# Minibinder substitutions at the surface of a bacterial tRNA-specific adenosine deaminase

The target is a bacterial tRNA-specific adenosine deaminase.

Target sequence: MKRALHQAKQGLMRDEVPVGVVLYHEPLSRVIFEGHNLTQTLNTPLAHAEMLAIQEGLRALKAPFLTDCTLYVTLEPCAFCAAGLILSRVGRVVFGAYNPKGGALVHGPHLFDTSPSFAPSYVGGVREDEAGQLLQTFFQQKRKASPEAPDFGPWGG

Starting minibinder: LEVLARSIINEMELARDIFPAMMRSFRRALNSRGEDREMYLKRFKRNLRYLTNLTRSLIRKMREFIRRLRRGRGGGGR

Here is the predicted structure of the unmutated complex.
């Protein structure tokens, strides 16, 4: 989680939503991807940190699935990313901050618990105060720039 | 051997980070009622289950690590 939080801080400095990820390959005990949200940089709502990690992980391992990988992410995945994690068969998901408004694991559709076939194992709340602080900082800055949306909380994709 | 050592350290660091999250969920459950209490209990149970499975994996890896050290120290295990 520490490296994922570092990546979230890099996103914050680039005016991206501060969500960071690490994709860890368990058999080799090494990080195969680390990054952050790029939705502003790539001008697409689909460039979530989790999706970047999935796509790069599949490419780098030259494998159809990420079964032996653990994804560390600083925010509870949204439905889009949760579906991608199911399809890519990521073995484990470790998330930081809970996402009541946009999350899809323990909120909303509970995608990992309702999947008819495969779902990653998962745990949340890991360093949630640090992850939450980055998100609070980002959205506080956005409220000052755009006061019409003073909602305090994480925005999932 | 280095790969196994790195794996053990990674699992220990994750366990270190799960434990405070589990304690926080338990304390919040004690200070909550109704739906909030049920939510915090669910968080606690998930963290405890994950930590239990992680500990089993760590024990298995530690046994293997010690076994490999004994072969290396023996200079030619059987």
């Amino acid at each position: 989680m520490k490296r994922a939080l570092h990546q979230a801080k890099q996103g914050l400095m680039r005016d991206e939503v501060p969500v960071g990820v690490v994709l860890y390959h368990e058999p080799l005990s090494r990080v195969i991807f680390e990054g952050h949200n790029l939705t502003q940089t790539l001008n697409t709502p689909l460039a979530h940190a989790e999706m970047l990690a999935i796509q790069e992980g599949l490419r780098a391992l030259k494998a159809p699935f990420l079964t032996d990988c653990t994804l560390y992410v600083t925010l509870e995945p949204c439905a889009f990313c949760a579906a991608g994690l199911i399809l890519s068969r990521v073995g484990r998901v470790v998330f930081g901050a809970y996402n009541p408004k946009g999350g899809a694991l323990v909120h909303g559709p509970h995608l990992f618990d309702t999947s008819p076939s495969f779902a990653p194992s998962y745990v949340g709340g890991v360093r949630e105060d640090e992850a939450g602080q980055l998100l609070q900082t980002f959205f506080q800055q956005k409220r000052k720039a755009s006061p019409e949306a003073p909602d305090f909380g994480p925005w999932g994709g | 051997l280095e790969v196994l050592a790195r794996s053990i350290i990674n699992e220990m660091e994750l366990a270190r980070d799960i434990f405070p999250a589990m304690m926080r969920s338990f304390r919040r459950a004690l200070n909550s009622r109704g739906e909030d209490r049920e939510m915090y209990l669910k968080r606690f149970k998930r963290n405890l289950r994950y930590l239990t499975n992680l500990t089993r994996s760590l024990i298995r890896k530690m046994r293997e690590f010690i076994r490999r050290l004994r072969r290396g120290r023996g200079g030619g295990g059987r």

All structures and binding outcomes described here are computed predictions, not measurements.

## Helix 1 and the flanks of the interface

The first variant carries R24P. In the starting design, the binder's R24 forms a salt bridge with target E128 and hydrogen-bonds to the backbone of target G125. Following R24P, the binder is predicted to bind less tightly than the starting design, which remains the incumbent. P24 makes no lasting contact. Proline lacks arginine's charge and reach, and it may also distort helix 1.

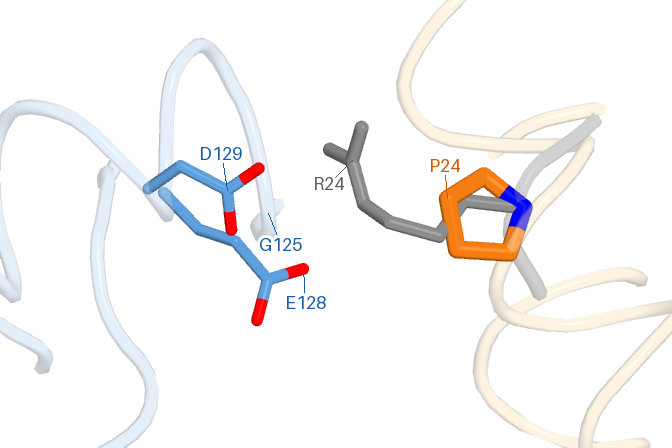
R24P near target G125, E128 and D129, with the old side chain in gray, the new one in orange and target residues in blue. Dashes in these pictures mark polar contacts in a single prediction; the discussion ignores those that don't recur across predictions.

R16Y replaces a binder arginine that lies close to the like charge of target R127. Against the incumbent, this variant roughly ties on predicted affinity and is not kept. Y16 does not engage the target, and the repulsion it removes was probably of little consequence.

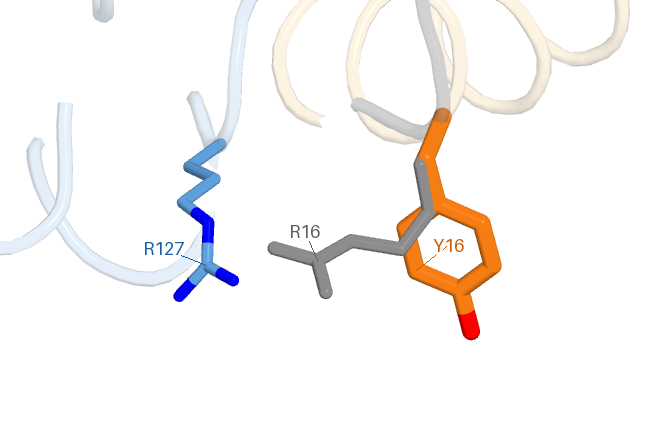
R16Y beside target R127.

The next variant combines R6D and R43G. The binder's R6 hydrogen-bonds to the backbone of target S29, and its R43, on helix 2, rests against target Y98. The predicted effect on binding is a reduction. D6 only grazes target Y24 and S29, and G43 loses contact. Either loss could be responsible, as could glycine's tendency to loosen a helix.

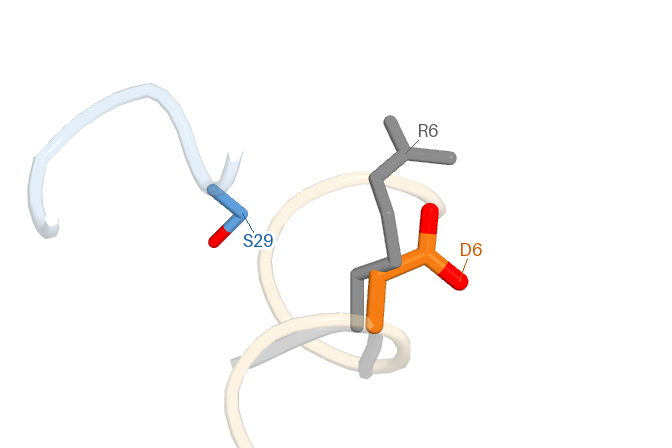
R6D beside target S29.

S7A and N10H come together. The binder's S7 skims target Y24 and S29, while its N10 lies against target Y24 and hydrogen-bonds to target Y72. This mutant should bind about as well as the incumbent, which stays in place. A7 remains marginal, and H10 keeps the hydrogen bond while contacting both tyrosines. Histidine seems a workable substitute here, being both polar and aromatic.

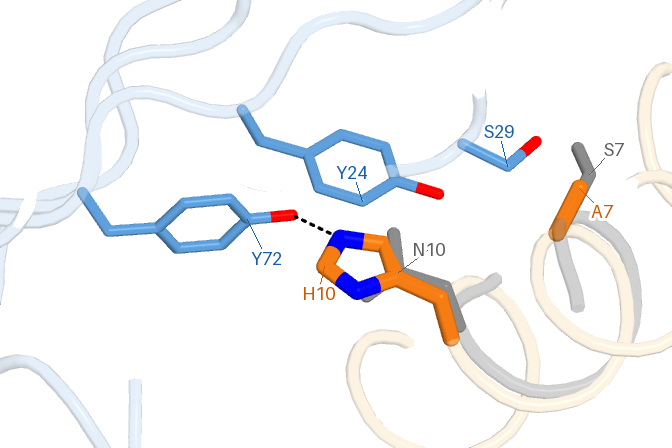
N10H and S7A with target Y24, S29 and Y72.

## Helix 2 at target Y122 and V123

N47F and Y50R alter neighbouring turns of helix 2, where the binder's N47 contacts target V123 and its Y50 covers target Y122 and V123. Following these substitutions, the binder is predicted to bind far less tightly. No reliable bound arrangement emerges. Phenylalanine may crowd the target, or arginine may suit the largely nonpolar patch poorly, but the two effects cannot be separated.

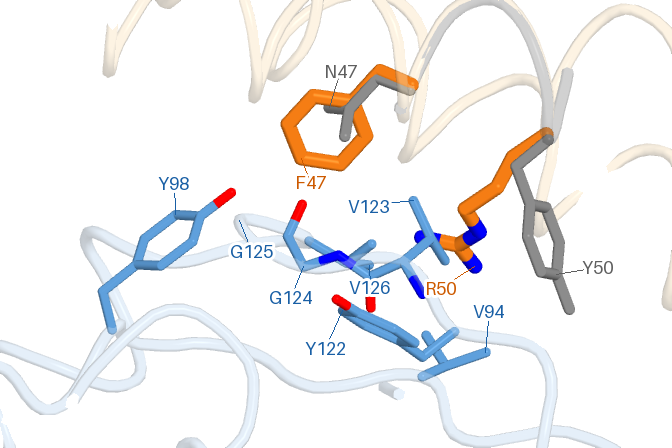
Y50R and N47F laid onto the earlier design's pose, near target Y98, Y122, V123 and G124.

Y50Q changes only the binder tyrosine that covers target Y122 and V123. Against the incumbent, it loses heavily on predicted affinity. Q50 still reaches both residues, so contact alone appears insufficient. A flexible amide probably cannot bury this surface as a broad ring does.

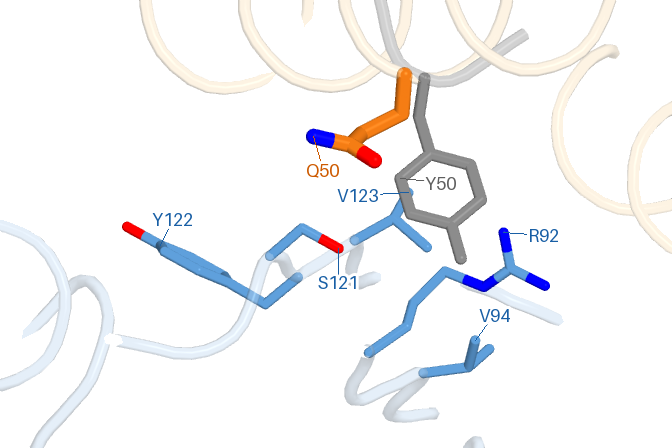
Y50Q among target R92, V94, S121, Y122 and V123.

Y50D puts a short, acidic side chain in place of the same tyrosine. Its computed effect on binding is a large reduction, and the complex cannot be modelled with confidence. Aspartate likely adds the cost of burying a charge to the loss of the ring.

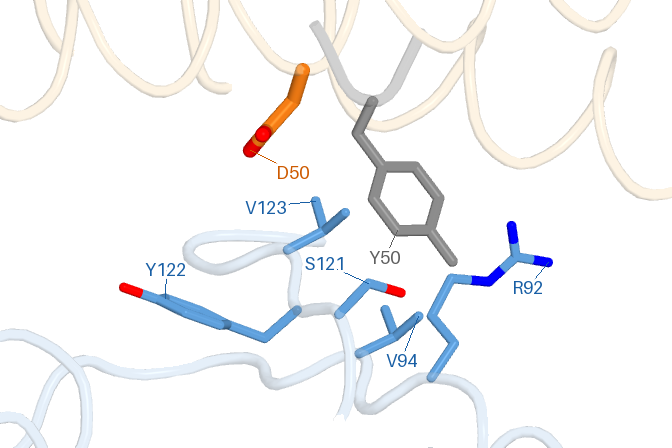
Y50D among target R92, V94, S121, Y122 and V123.

Another variant pairs Y50Q with R28E, which reverses the charge of a binder residue at the fringe of target E128. This mutant should bind far less avidly than the incumbent. E28 makes no steady contact, and Q50 retains only target V123. The binder's R24 gains a salt bridge to target D129 but loses its bond to target G125. Y50Q alone produces a large predicted loss, so the contribution of R28E is unclear.

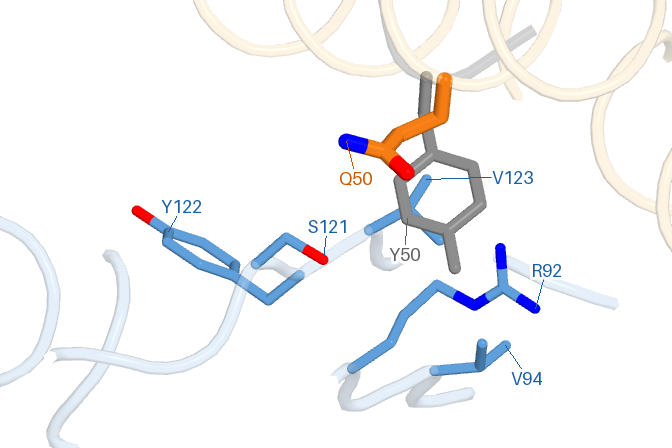
Y50Q, from the variant that also carries R28E, near target Y122 and V123.

## Both helices along the target's strands and loops

I18S replaces a helix 1 isoleucine that sits against target V123. Following I18S, the binder is expected to bind much less tightly. S18 leaves that valine and only brushes target V126. A small polar side chain probably leaves a gap in the hydrophobic contact, and it may also support the binder's own fold less well.

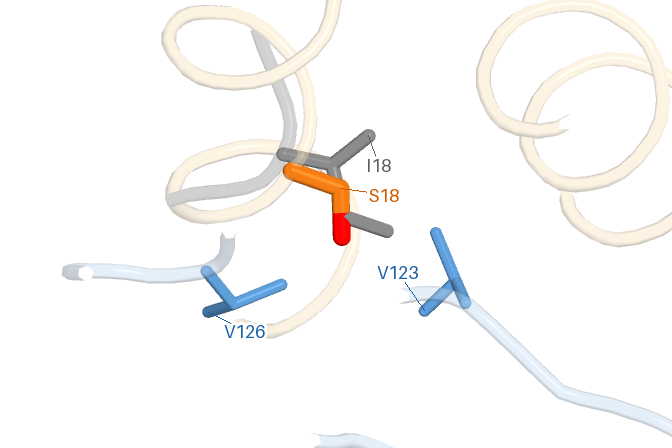
I18S near target V123 and V126.

R6W is combined with R46Q. The binder's R6 bonds to the backbone of target S29, while its R46 forms a salt bridge with target D113 and both contacts and hydrogen-bonds to target Y122. Against the incumbent, the variant loses on predicted affinity. W6 finds no stable partner, and Q46 merely leans on target Y122. Contacts gained elsewhere, such as binder K42 with target H110, apparently do not make up for the arginines' polar bonds.

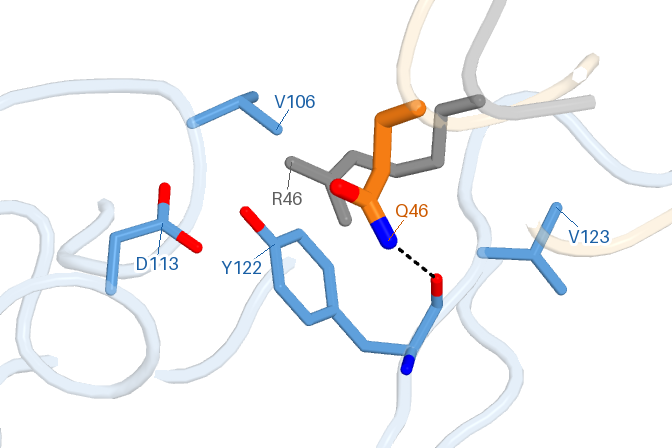
R46Q with target V106, D113, Y122 and V123.

E11L and R43Y replace a binder glutamate near the like-charged target E26 and the binder arginine resting on target Y98. The modelled effect on binding is a reduction. L11 scarcely meets target R92, whereas Y43 contacts target Y98, V106 and H107 and hydrogen-bonds to the histidine. These added contacts do not explain the outcome.

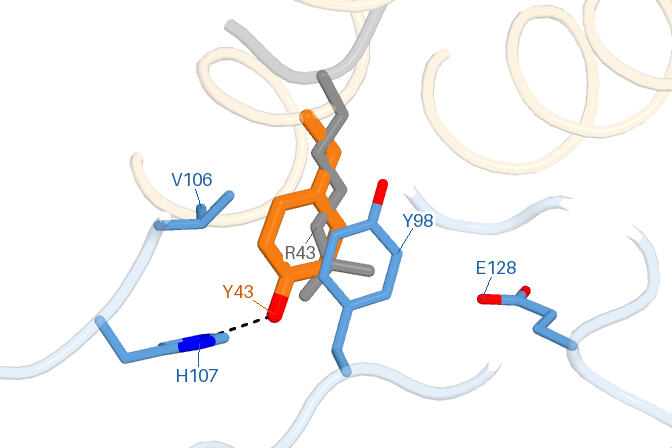
R43Y with target Y98, V106, H107 and E128.

D17A removes a binder aspartate that lies against target V126 and R127 and forms a salt bridge with the latter. The mutant should bind far less avidly than the incumbent. A17 keeps only a glancing contact with target V126. Losing the acidic partner for target R127 is the likely cause, and a new salt bridge between binder E11 and target R92 does not appear to compensate.

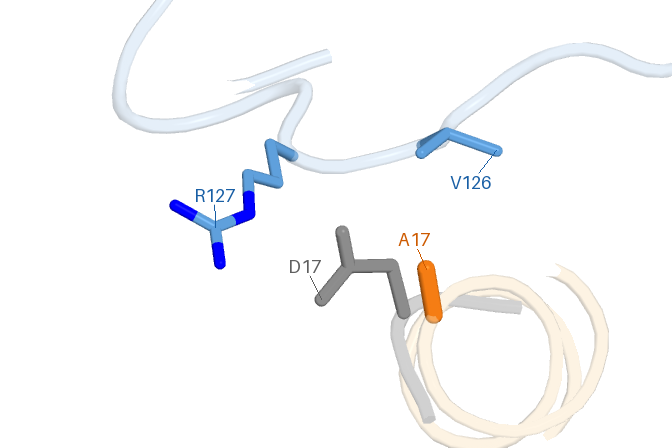
D17A beside target V126 and R127.

L14M and R24M change the binder leucine that contacts target V94 and the binder arginine that bonds to target G125 and E128. Following both, the binder is predicted to bind less tightly. M14 keeps target V94 and adds V126, but M24 disengages. Position 24 is the likelier cause, since methionine, like proline, cannot form arginine's bonds, although L14M is not tested alone.

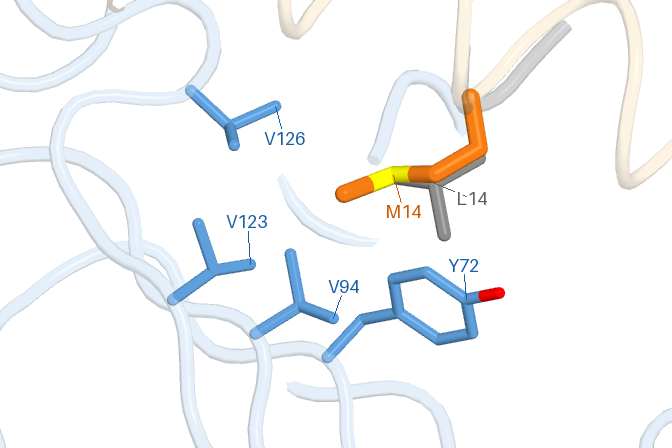
L14M among target Y72, V94, V123 and V126.

A21F enlarges a binder alanine that sits directly against target G125. Against the incumbent, it loses by a wide margin on predicted affinity. No dependable complex is obtained. Alanine and glycine let the helix and the target loop approach closely, and a phenyl ring probably does not fit between them.

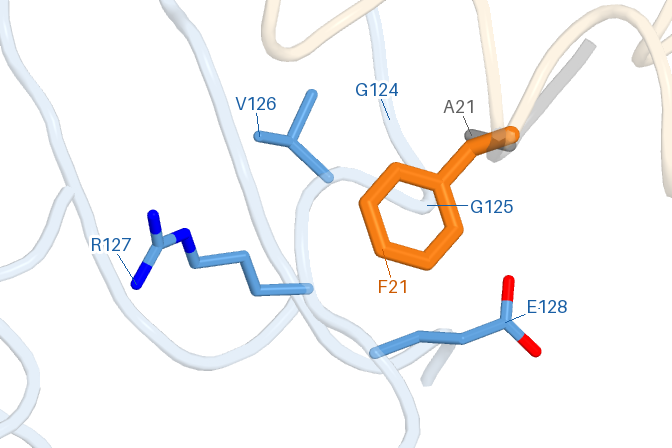
A21F beside the target stretch from G124 to E128.

## The strand face and its margins

N10H appears again, now with N47Q. The binder's N10 engages target Y24 and Y72, and its N47 contacts target V123. The predicted effect on binding is an improvement, and this variant becomes the incumbent. H10 behaves as before. Q47 keeps target V123 and hydrogen-bonds to target Y98 and the backbone of G124, plausibly through its longer reach. The earlier tie for N10H with S7A points toward N47Q as the source of the gain, but neither substitution is isolated.

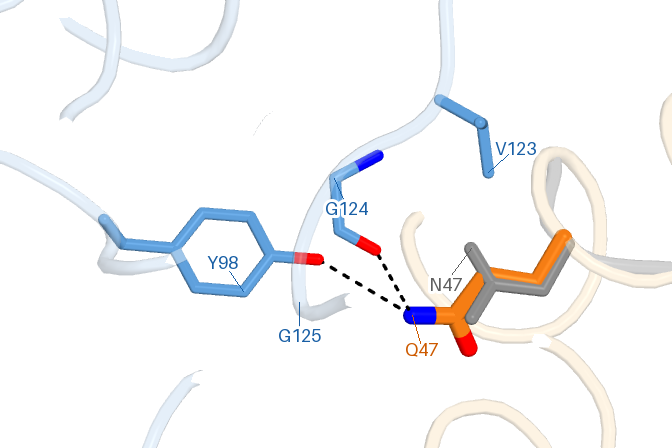
N47Q with target Y98, V123, G124 and G125.

L14F and R43K are made on this new background, where the binder's L14 contacts target Y72 and V94 and its R43 contacts target Y98. The mutant should bind far less avidly than the incumbent. F14 keeps the leucine's partners and adds target V126, while K43 stays on target Y98. The contacts offer no clear explanation, though the rigid ring may strain the fit.

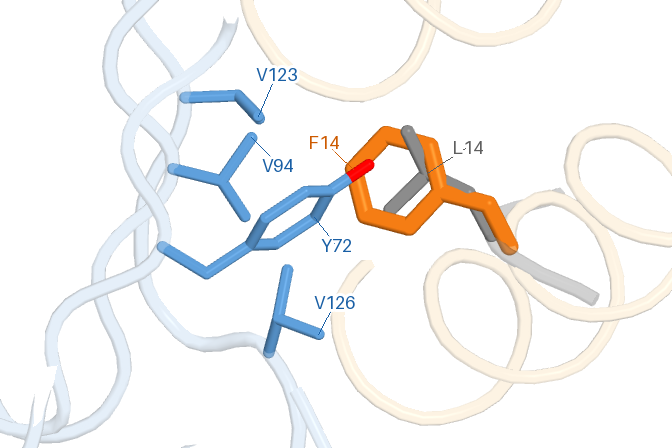
L14F among target Y72, V94, V123 and V126.

Y50W exchanges the binder tyrosine over target Y122 and V123 for tryptophan. Following Y50W, the binder is predicted to bind more tightly, and the variant becomes the incumbent, retaining N10H and N47Q. W50 spreads across target R92, V94, S121, Y122 and V123 and hydrogen-bonds to the Y122 backbone, as the binder's R46 now also does. The indole likely buries more of the strand face while supplying a hydrogen-bond donor. A preference for a broad aromatic ring also fits the results with glutamine, aspartate and arginine.

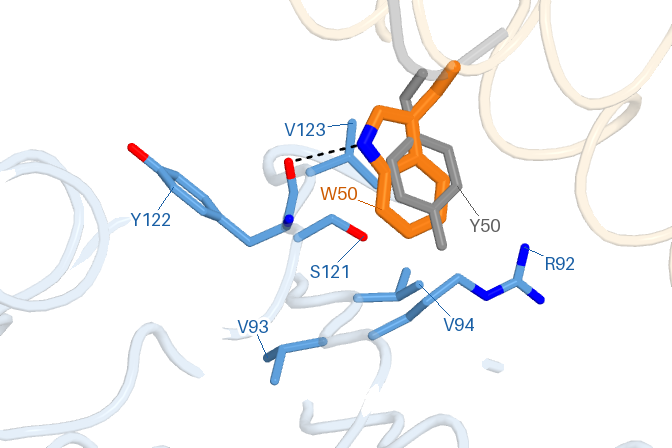
W50, introduced by Y50W, with target R92, V94, S121, Y122 and V123.

D17Q and R46S alter the binder aspartate against target R127 and the binder arginine that engages target D113, Y122 and V123. Against the incumbent, the variant loses heavily on predicted affinity. Q17 bonds instead to the backbone of target M1, S46 makes no lasting contact, and the binder's R6 loses its bonds to the target backbone. Both substitutions remove a charge complementary to the target, and either may contribute.

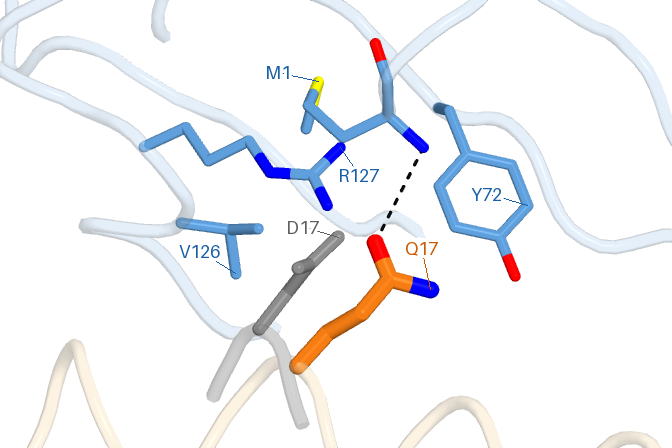
D17Q with target M1, Y72, V126 and R127.

V3R and N53M change the binder's V3, whose backbone hydrogen-bonds to target S29, and its N53, which has no steady contact. The computed effect on binding is roughly neutral, and the incumbent stands. R3 preserves the backbone bond and touches target L28, while M53 just skims target R92. Both positions seem peripheral.

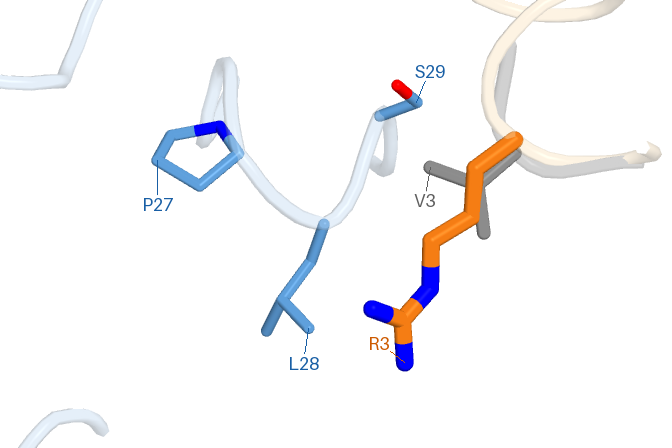
V3R beside target P27, L28 and S29.

## What the target wants from a binder

The best design carries N10H, N47Q and Y50W. It is predicted to bind better than the starting design, and its interface is modelled with confidence.

Final minibinder: LEVLARSIIHEMELARDIFPAMMRSFRRALNSRGEDREMYLKRFKRQLRWLTNLTRSLIRKMREFIRRLRRGRGGGGR

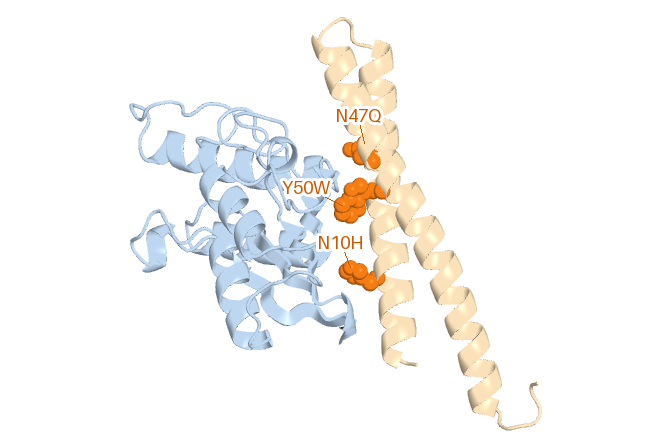
The final complex, with the target in pale blue, the binder in pale orange and the side chains that differ from the start as orange spheres.

The predictions favor a large aromatic residue at binder position 50, with tryptophan the best tried, covering the target strands around V94, Y122 and V123. Nearby, they favor glutamine at binder position 47, reaching the backbone of target G124, in combination with histidine at position 10 against target Y24 and Y72. On helix 1, they support a hydrophobic isoleucine at 18 and a small alanine at 21 opposite target G125. Leucine at 14, against target V94, is also retained, though its alternatives appear only in paired substitutions.

Around this core, the predictions favor complementary charges: binder D17 by target R127, binder R24 by target E128 and binder R46 by target D113. Binder R6 and R43 are worth keeping on weaker evidence, while positions 3, 7, 16 and 53 appear tolerant of the changes tried. The changes to avoid are polar or charged replacements for the ring at 50, a small polar residue at 18, bulk at 21 and removal of the paired charges. Additional contacts alone do not ensure better predicted binding.